# Mutating a minibinder against a Medicago truncatula F-box/LRR protein

The target is a putative F-box/LRR protein from Medicago truncatula, possibly a single domain of it: MEKICRKAVELSCGHLEVIDIERFCTNDLLKCIADNGSHLLCMRLVNCWGMTNKGFSEALRKLPLLEKVDISHSYLTEVSLEALGRSCPLLKSLKFSVGWFASRESDKMAFVIAETMPGLCHLDMKGHKLSELRVLAIIDKCPLLESLDISVCLSLYEDEDLHKSCIDKINDLQLTYCYTYKPMRQLI

The starting minibinder is: NRKRLLRLADEKYEKAEEASEEFYEAVEKVEEDDTDENWRRLDEKKEELEERFREFMQVLRLLLASQ

Co-folded model of the target and the binder:
Amino acid sequence: MEKICRKAVELSCGHLEVIDIERFCTNDLLKCIADNGSHLLCMRLVNCWGMTNKGFSEALRKLPLLEKVDISHSYLTEVSLEALGRSCPLLKSLKFSVGWFASRESDKMAFVIAETMPGLCHLDMKGHKLSELRVLAIIDKCPLLESLDISVCLSLYEDEDLHKSCIDKINDLQLTYCYTYKPMRQLI
Amino acid sequence: NRKRLLRLADEKYEKAEEASEEFYEAVEKVEEDDTDENWRRLDEKKEELEERFREFMQVLRLLLASQ
Repeated sequence: MEKICRKAVELSCGHLEVIDIERFCTNDLLKCIADNGSHLLCMRLVNCWGMTNKGFSEALRKLPLLEKVDISHSYLTEVSLEALGRSCPLLKSLKFSVGWFASRESDKMAFVIAETMPGLCHLDMKGHKLSELRVLAIIDKCPLLESLDISVCLSLYEDEDLHKSCIDKINDLQLTYCYTYKPMRQLI
Repeated sequence: NRKRLLRLADEKYEKAEEASEEFYEAVEKVEEDDTDENWRRLDEKKEELEERFREFMQVLRLLLASQ
């Protein structure tokens, strides 16, 4: 798959506008995409674990026209998000949900989105731990935001209290929830 | 019973957190030095983290069912 994808990208002669890769994207393939994909509008790299923050950031410098990026289910961090916000001023849609990870603090990621992506219309951060303060900062700093998919933190130590982190004050926002776990040591 | 499940959930969560720390240490190694050995170690730590998380999720599902 990777070799076939590399060949197709090289043969595109700069006309490639959309790329969709699951599982096999690496830093080497990223470089190939960046060298041949200067007109890319949409880049989906889902469940791709062969990319470093450095490799991703270097590729984005050659992809300034990106409007939609999905990097869900990877280990990319706020370093990659900062590069994305600085390199891709036309970005309208960002997805980077995680499905198996709940303990990683993501407030730095939220801060970077709020500071570098004011034109964002759609944000998916399902599975990330986000404080209410950081969610509100994103909403404040991204006035064009129409869709926001975030996790609601549900406590299993209280028998009756399921709380939605409900931001119903914003008519066009969508809220999604999943269970997260807080060990007893973190509840003090 | 629920108390025992909560203790087990804490234990599995702690193991998953330890595996997560080791995984991100491996991530730092590949960011510093892009070698086949460092990528293999990252894959090993990713598999370990996924297994510890799966074990935690099994207990969490039992807790949700035990309401």

Nothing here is measured in a lab: every structure and every verdict on a mutation is a computational prediction.

## Step 1: L6→R/E31→V

With L6→R/E31→V, predicted binding is weaker. Both mutations lie in the binder's first helix, one adding a positive charge and the other removing a negative one. Neither design docks convincingly, so no reliable contacts explain the drop. The starting design remains the incumbent, the best so far.

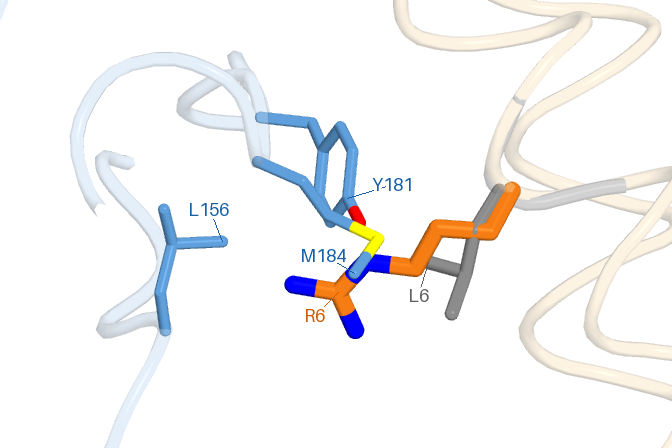
L6→R near target L156, Y181 and M184, with the old side chain gray, the new one orange and target residues blue. Throughout, dashed lines are the polar contacts of just the one model drawn; only those that persist from model to model count as bonds in the text.

## Step 2: D10→E/F23→L

D10→E/F23→L leaves computed binding about level. In helix 1, an acid lengthens and an aromatic ring gives way to a smaller aliphatic group. The binder's placement is still uncertain, and the pair is dropped.

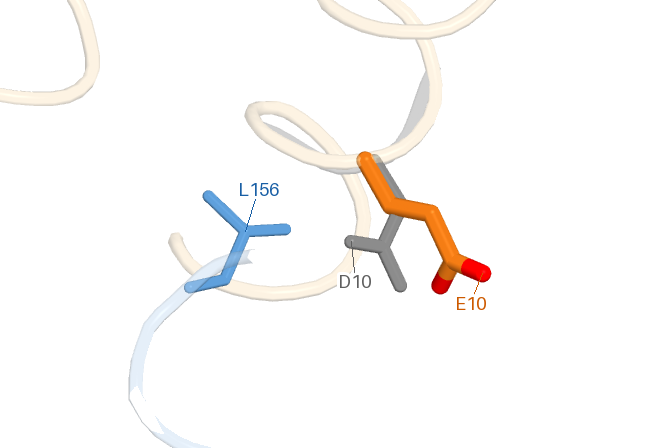
D10→E with target L156.

## Step 3: V27→R/L60→F

After V27→R/L60→F, the modelled interaction gets far stronger, and a well-defined complex appears. R27, in helix 1, hydrogen-bonds to the backbone of target loop residues W49, M51 and Y75, and rests against Y75. Arginine's reach and hydrogen-bond donors suit exposed backbone carbonyls, which valine cannot satisfy.

F60, in helix 2, settles against target W100, L156 and Y181, a hydrophobic patch suited to a ring. The mutations may anchor opposite ends of the interface, though their contributions cannot be separated. This design becomes the incumbent.

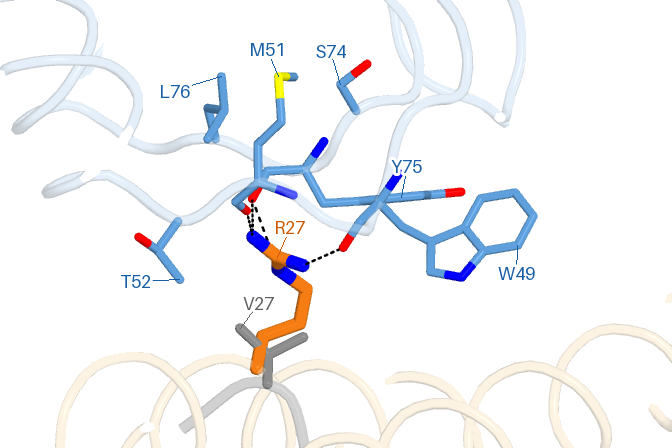
V27→R with target W49, M51, Y75 and neighbours.

## Step 4: Y13→W/F56→I

Y13→W/F56→I sends computed binding down. In helix 1, Y13 lies against target F101, Y181 and P183, whereas the bulkier tryptophan keeps only F101. In helix 2, F56 meets target W100 and Y181, but isoleucine merely grazes F101. The original rings probably fit this aromatic surface better, and both stay.

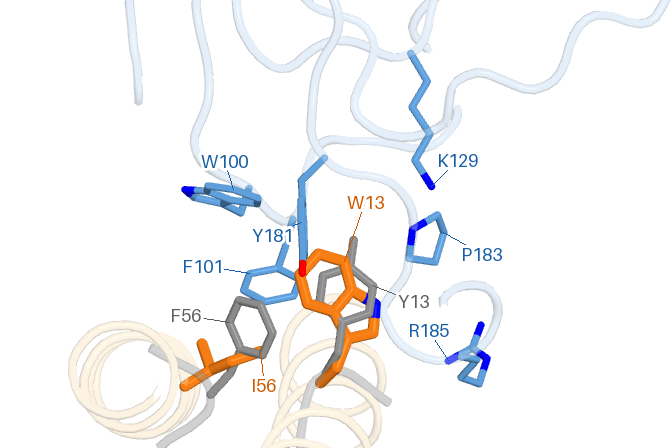
Y13→W/F56→I with target W100, F101, Y181 and P183.

## Step 5: L6→R/L49→Y

Predicted binding is stronger with L6→R/L49→Y. The binder's L6 touches target Y157; arginine instead lies along Y181 and M184, hydrogen-bonding to Y181 and the K182 backbone. In helix 2, Y49 keeps leucine's contact with target F101. Binder M57 also reaches target W100, while binder E17 loses its salt bridge to R185.

L6→R was part of a setback in step 1, so its value may depend on its partner mutation or on an already docked binder. Both mutations join the incumbent.

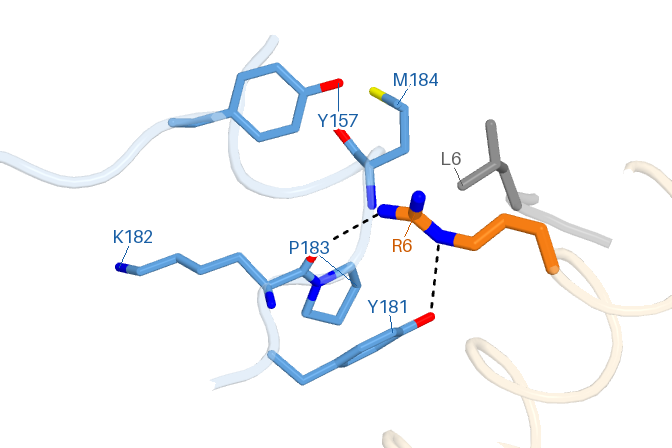
L6→R with target Y157, Y181, K182 and M184.

## Step 6: E21→D/K46→R

The modelled interaction gets weaker under E21→D/K46→R. Neither acid at position 21, in helix 1, makes a lasting target contact. In helix 2, K46 hydrogen-bonds to target N47 and Y75, while arginine retains only the packing against W49. Binder L42 and D43 also lose hold of that tryptophan. Lysine's compact tip may fit better despite the identical charge. The incumbent stands.

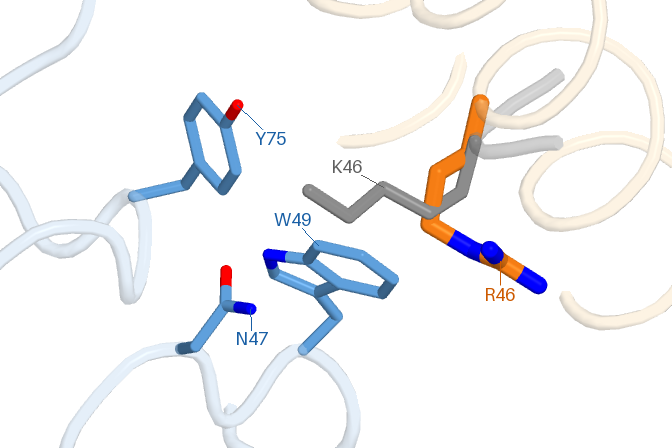
K46→R with target N47, W49 and Y75.

## Step 7: Y24→R/E50→W

Y24→R/E50→W makes predicted binding far weaker, and the binder no longer docks reliably. Helix 1 gives up the ring of Y24, which lies against target Y75 and A102. Helix 2 gives up the salt bridge from E50 to target R23. Either loss, or tryptophan's bulk, could be responsible, and neither mutation is kept.

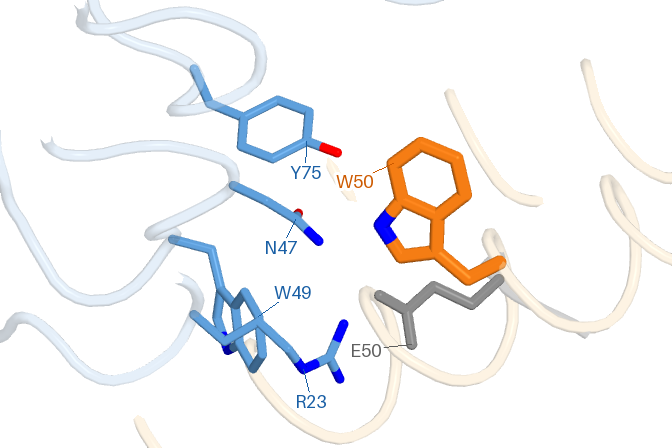
E50→W superposed on the incumbent, with target R23, N47, W49 and Y75.

## Step 8: S20→Y/F53→N

Computed binding hardly moves with S20→Y/F53→N. In helix 1, tyrosine extends serine's contact with target F101 to Y75 and A102. In helix 2, F53 lies against target W100 and F101, but the small, polar asparagine only brushes F101. Gain and loss may cancel, and the incumbent is unchanged.

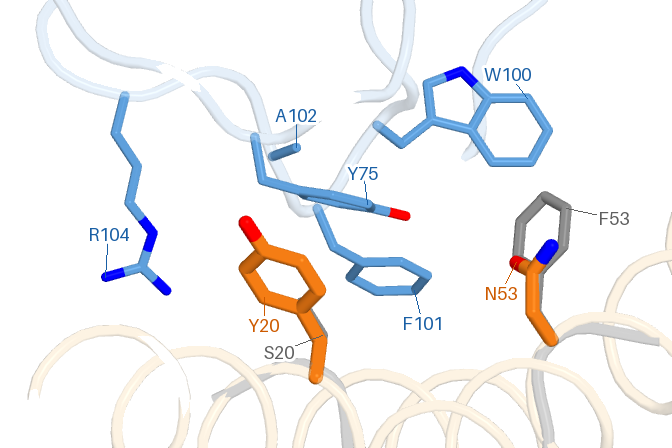
S20→Y/F53→N with target Y75, W100, F101 and A102.

## Step 9: E14→M/F53→V

With E14→M/F53→V, computed binding goes up. In helix 1, E14 forms a salt bridge with target R185; methionine trades it for nonpolar contact with P183. Valine at binder position 53 lets go of target W100 but keeps F101.

Binder S20 now hydrogen-bonds to target R104 and the F101 backbone, and binder R6 adds a backbone hydrogen bond with Y181. The smaller valine may let the helices seat differently, but neither mutation is tested alone. Both are carried forward.

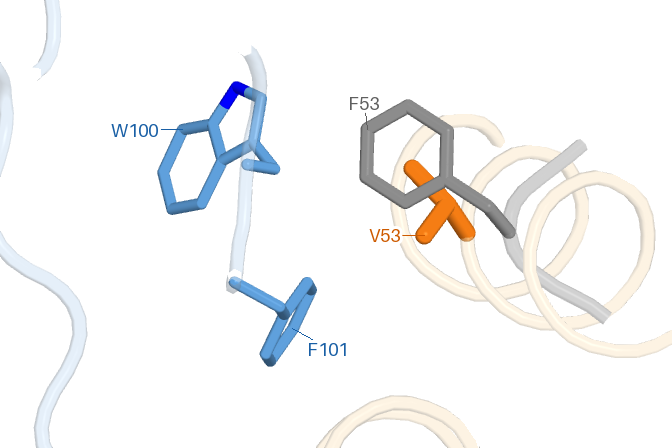
F53→V with target W100 and F101.

## Step 10: S20→Y/W39→F

S20→Y/W39→F leaves the modelled interaction much as it was. Tyrosine swaps serine's hydrogen bonds for packing on target Y75, F101 and A102, while binder Y24 loses A102. In helix 2, W39 covers target G50, M51 and T52, but the smaller phenylalanine reaches only G50. Again, extra contact at position 20 comes with losses elsewhere, and the incumbent stays.

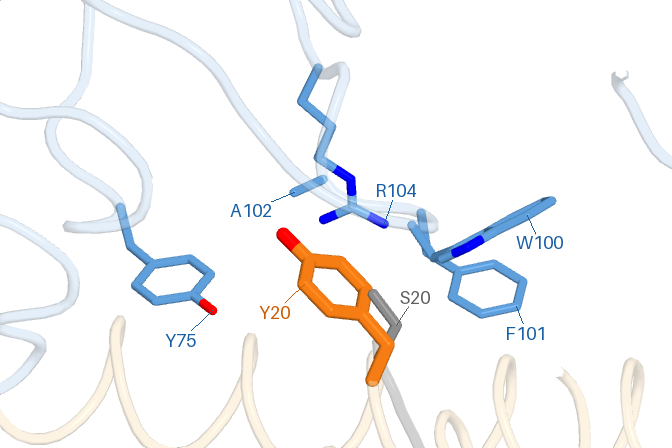
S20→Y with target Y75, F101, A102 and R104.

## Step 11: D10→E/F60→L

Predicted binding is about the same after D10→E/F60→L. D10 hydrogen-bonds to target Y181 and the M184 backbone and touches P183; glutamate only skims I188. F60 contacts target W100, Y179 and Y181, and leucine keeps just W100. The binder shifts, and its R6 leaves Y181.

The contacts do not explain why this costs so little, but F60 is evidently dispensable in this setting. The pair is not adopted.

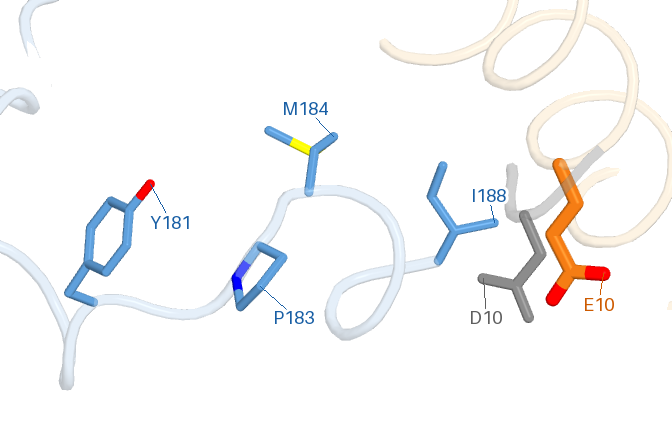
D10→E with target Y181, P183, M184 and I188.

## Step 12: D10→Y/Y24→W

D10→Y/Y24→W brings no real change in computed binding. Tyrosine abandons aspartate's hydrogen bonds and leans on target I188. Tryptophan at 24 keeps target R104 and gains Y75, but loses the packing and backbone hydrogen bond at A102. The binder shifts again, parting its R6 from target Y181. This end of the interface seems to allow more than one arrangement. The incumbent holds.

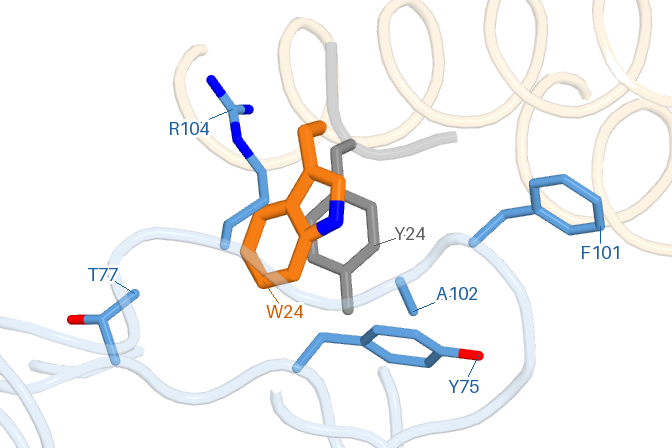
Y24→W with target Y75, A102 and R104.

## Step 13: K46→R/F60→M

Under K46→R/F60→M, predicted binding is weaker. Arginine again loses lysine's contacts with target N47 and Y75, and binder D43 loses its hydrogen bond to W49. Methionine keeps only target Y181 among F60's partners. The echo of step 6 casts suspicion on K46→R, although it is never tested alone. Both mutations are discarded.

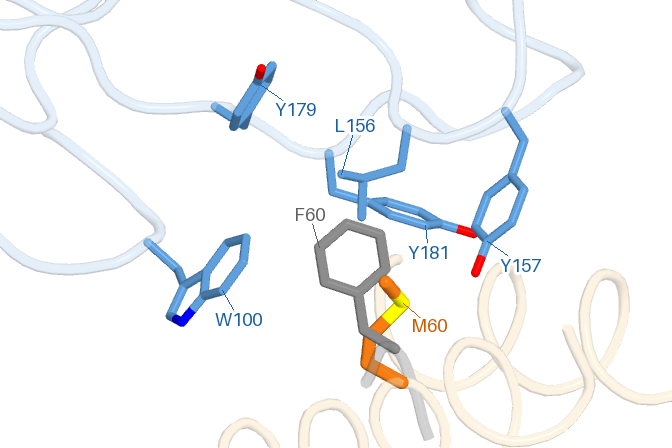
F60→M with target W100, Y179 and Y181.

## Step 14: R6→W/E31→P

The modelled interaction gets far weaker with R6→W/E31→P, and no dependable docking remains. Tryptophan cannot reproduce arginine's hydrogen bonding to target Y181 and K182. E31 rests on target T52 and N53 and hydrogen-bonds to N53 and the backbone of N53 and K54, an arrangement suited to an acid at the start of a target helix. Proline removes that acid and may distort the binder's helix 1. The incumbent is retained.

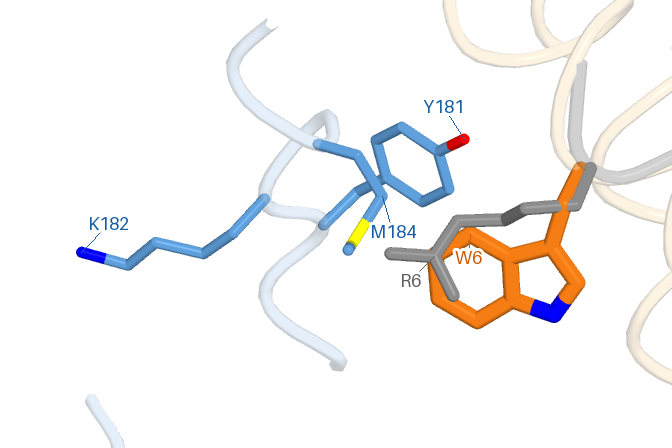
R6→W superposed on the incumbent, with target Y181, K182 and M184.

## Step 15: F23→M/Y24→H

Computed binding goes down with F23→M/Y24→H. Methionine still touches target Y75, and histidine preserves tyrosine's contacts with A102 and R104, so these helix 1 contacts do not explain the decline. Elsewhere, binder D43 loses target W49 and binder Y49 loses target Y75, hinting at a looser fit for helix 2. The pair is dropped.

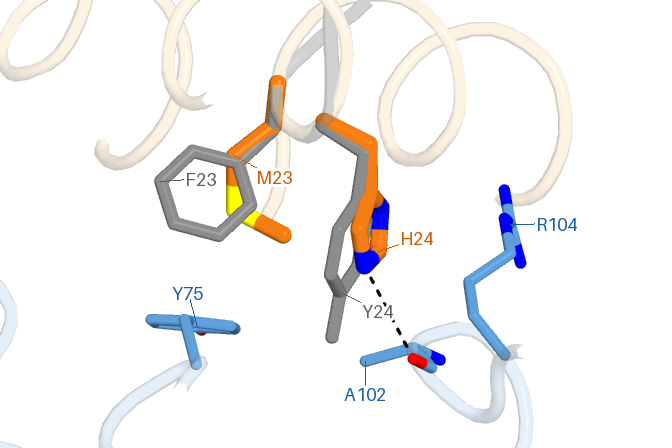
F23→M/Y24→H with target Y75, A102 and R104.

## The final design

The best design is the incumbent from step 9, carrying L6→R/E14→M/V27→R/L49→Y/F53→V/L60→F. Its predicted binding is far stronger than the starting design's, and its interface is modelled with confidence.

Its sequence is: NRKRLRRLADEKYMKAEEASEEFYEAREKVEEDDTDENWRRLDEKKEEYEERVREFMQVFRLLLASQ

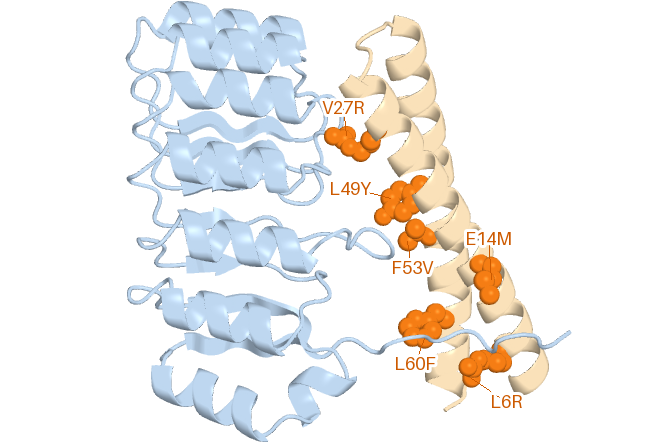
The whole final complex, with the target pale blue, the binder pale orange and the side chains that differ from the start as orange spheres.

## What this target wants

The predictions favor a hydrophobic centre with polar anchors on either side. Binder Y13, F56 and F60 supply rings to the target surface formed by W100, F101 and Y181, supported by nonpolar M14, V53 and M57. Position 53 need not be large, and the ring at 60 is not always required.

On one side, the favored binder residues are R27 for the target backbone at W49, M51 and Y75, acidic E31 for N53 and K54, and lysine at 46 for N47. On the other, binder R6 engages target Y181 and K182, though shifted arrangements manage without its Y181 contacts. Binder positions 10 and 20 tolerate substitution, and position 24 accommodates tyrosine or tryptophan beside target R104.

The predictions argue against arginine at binder position 46, disturbing Y13 and F56 together, shrinking the rings at 23 and 24 together, and especially Y24→R/E50→W and R6→W/E31→P. Because the mutations all come in pairs, each preference for a single position remains an inference.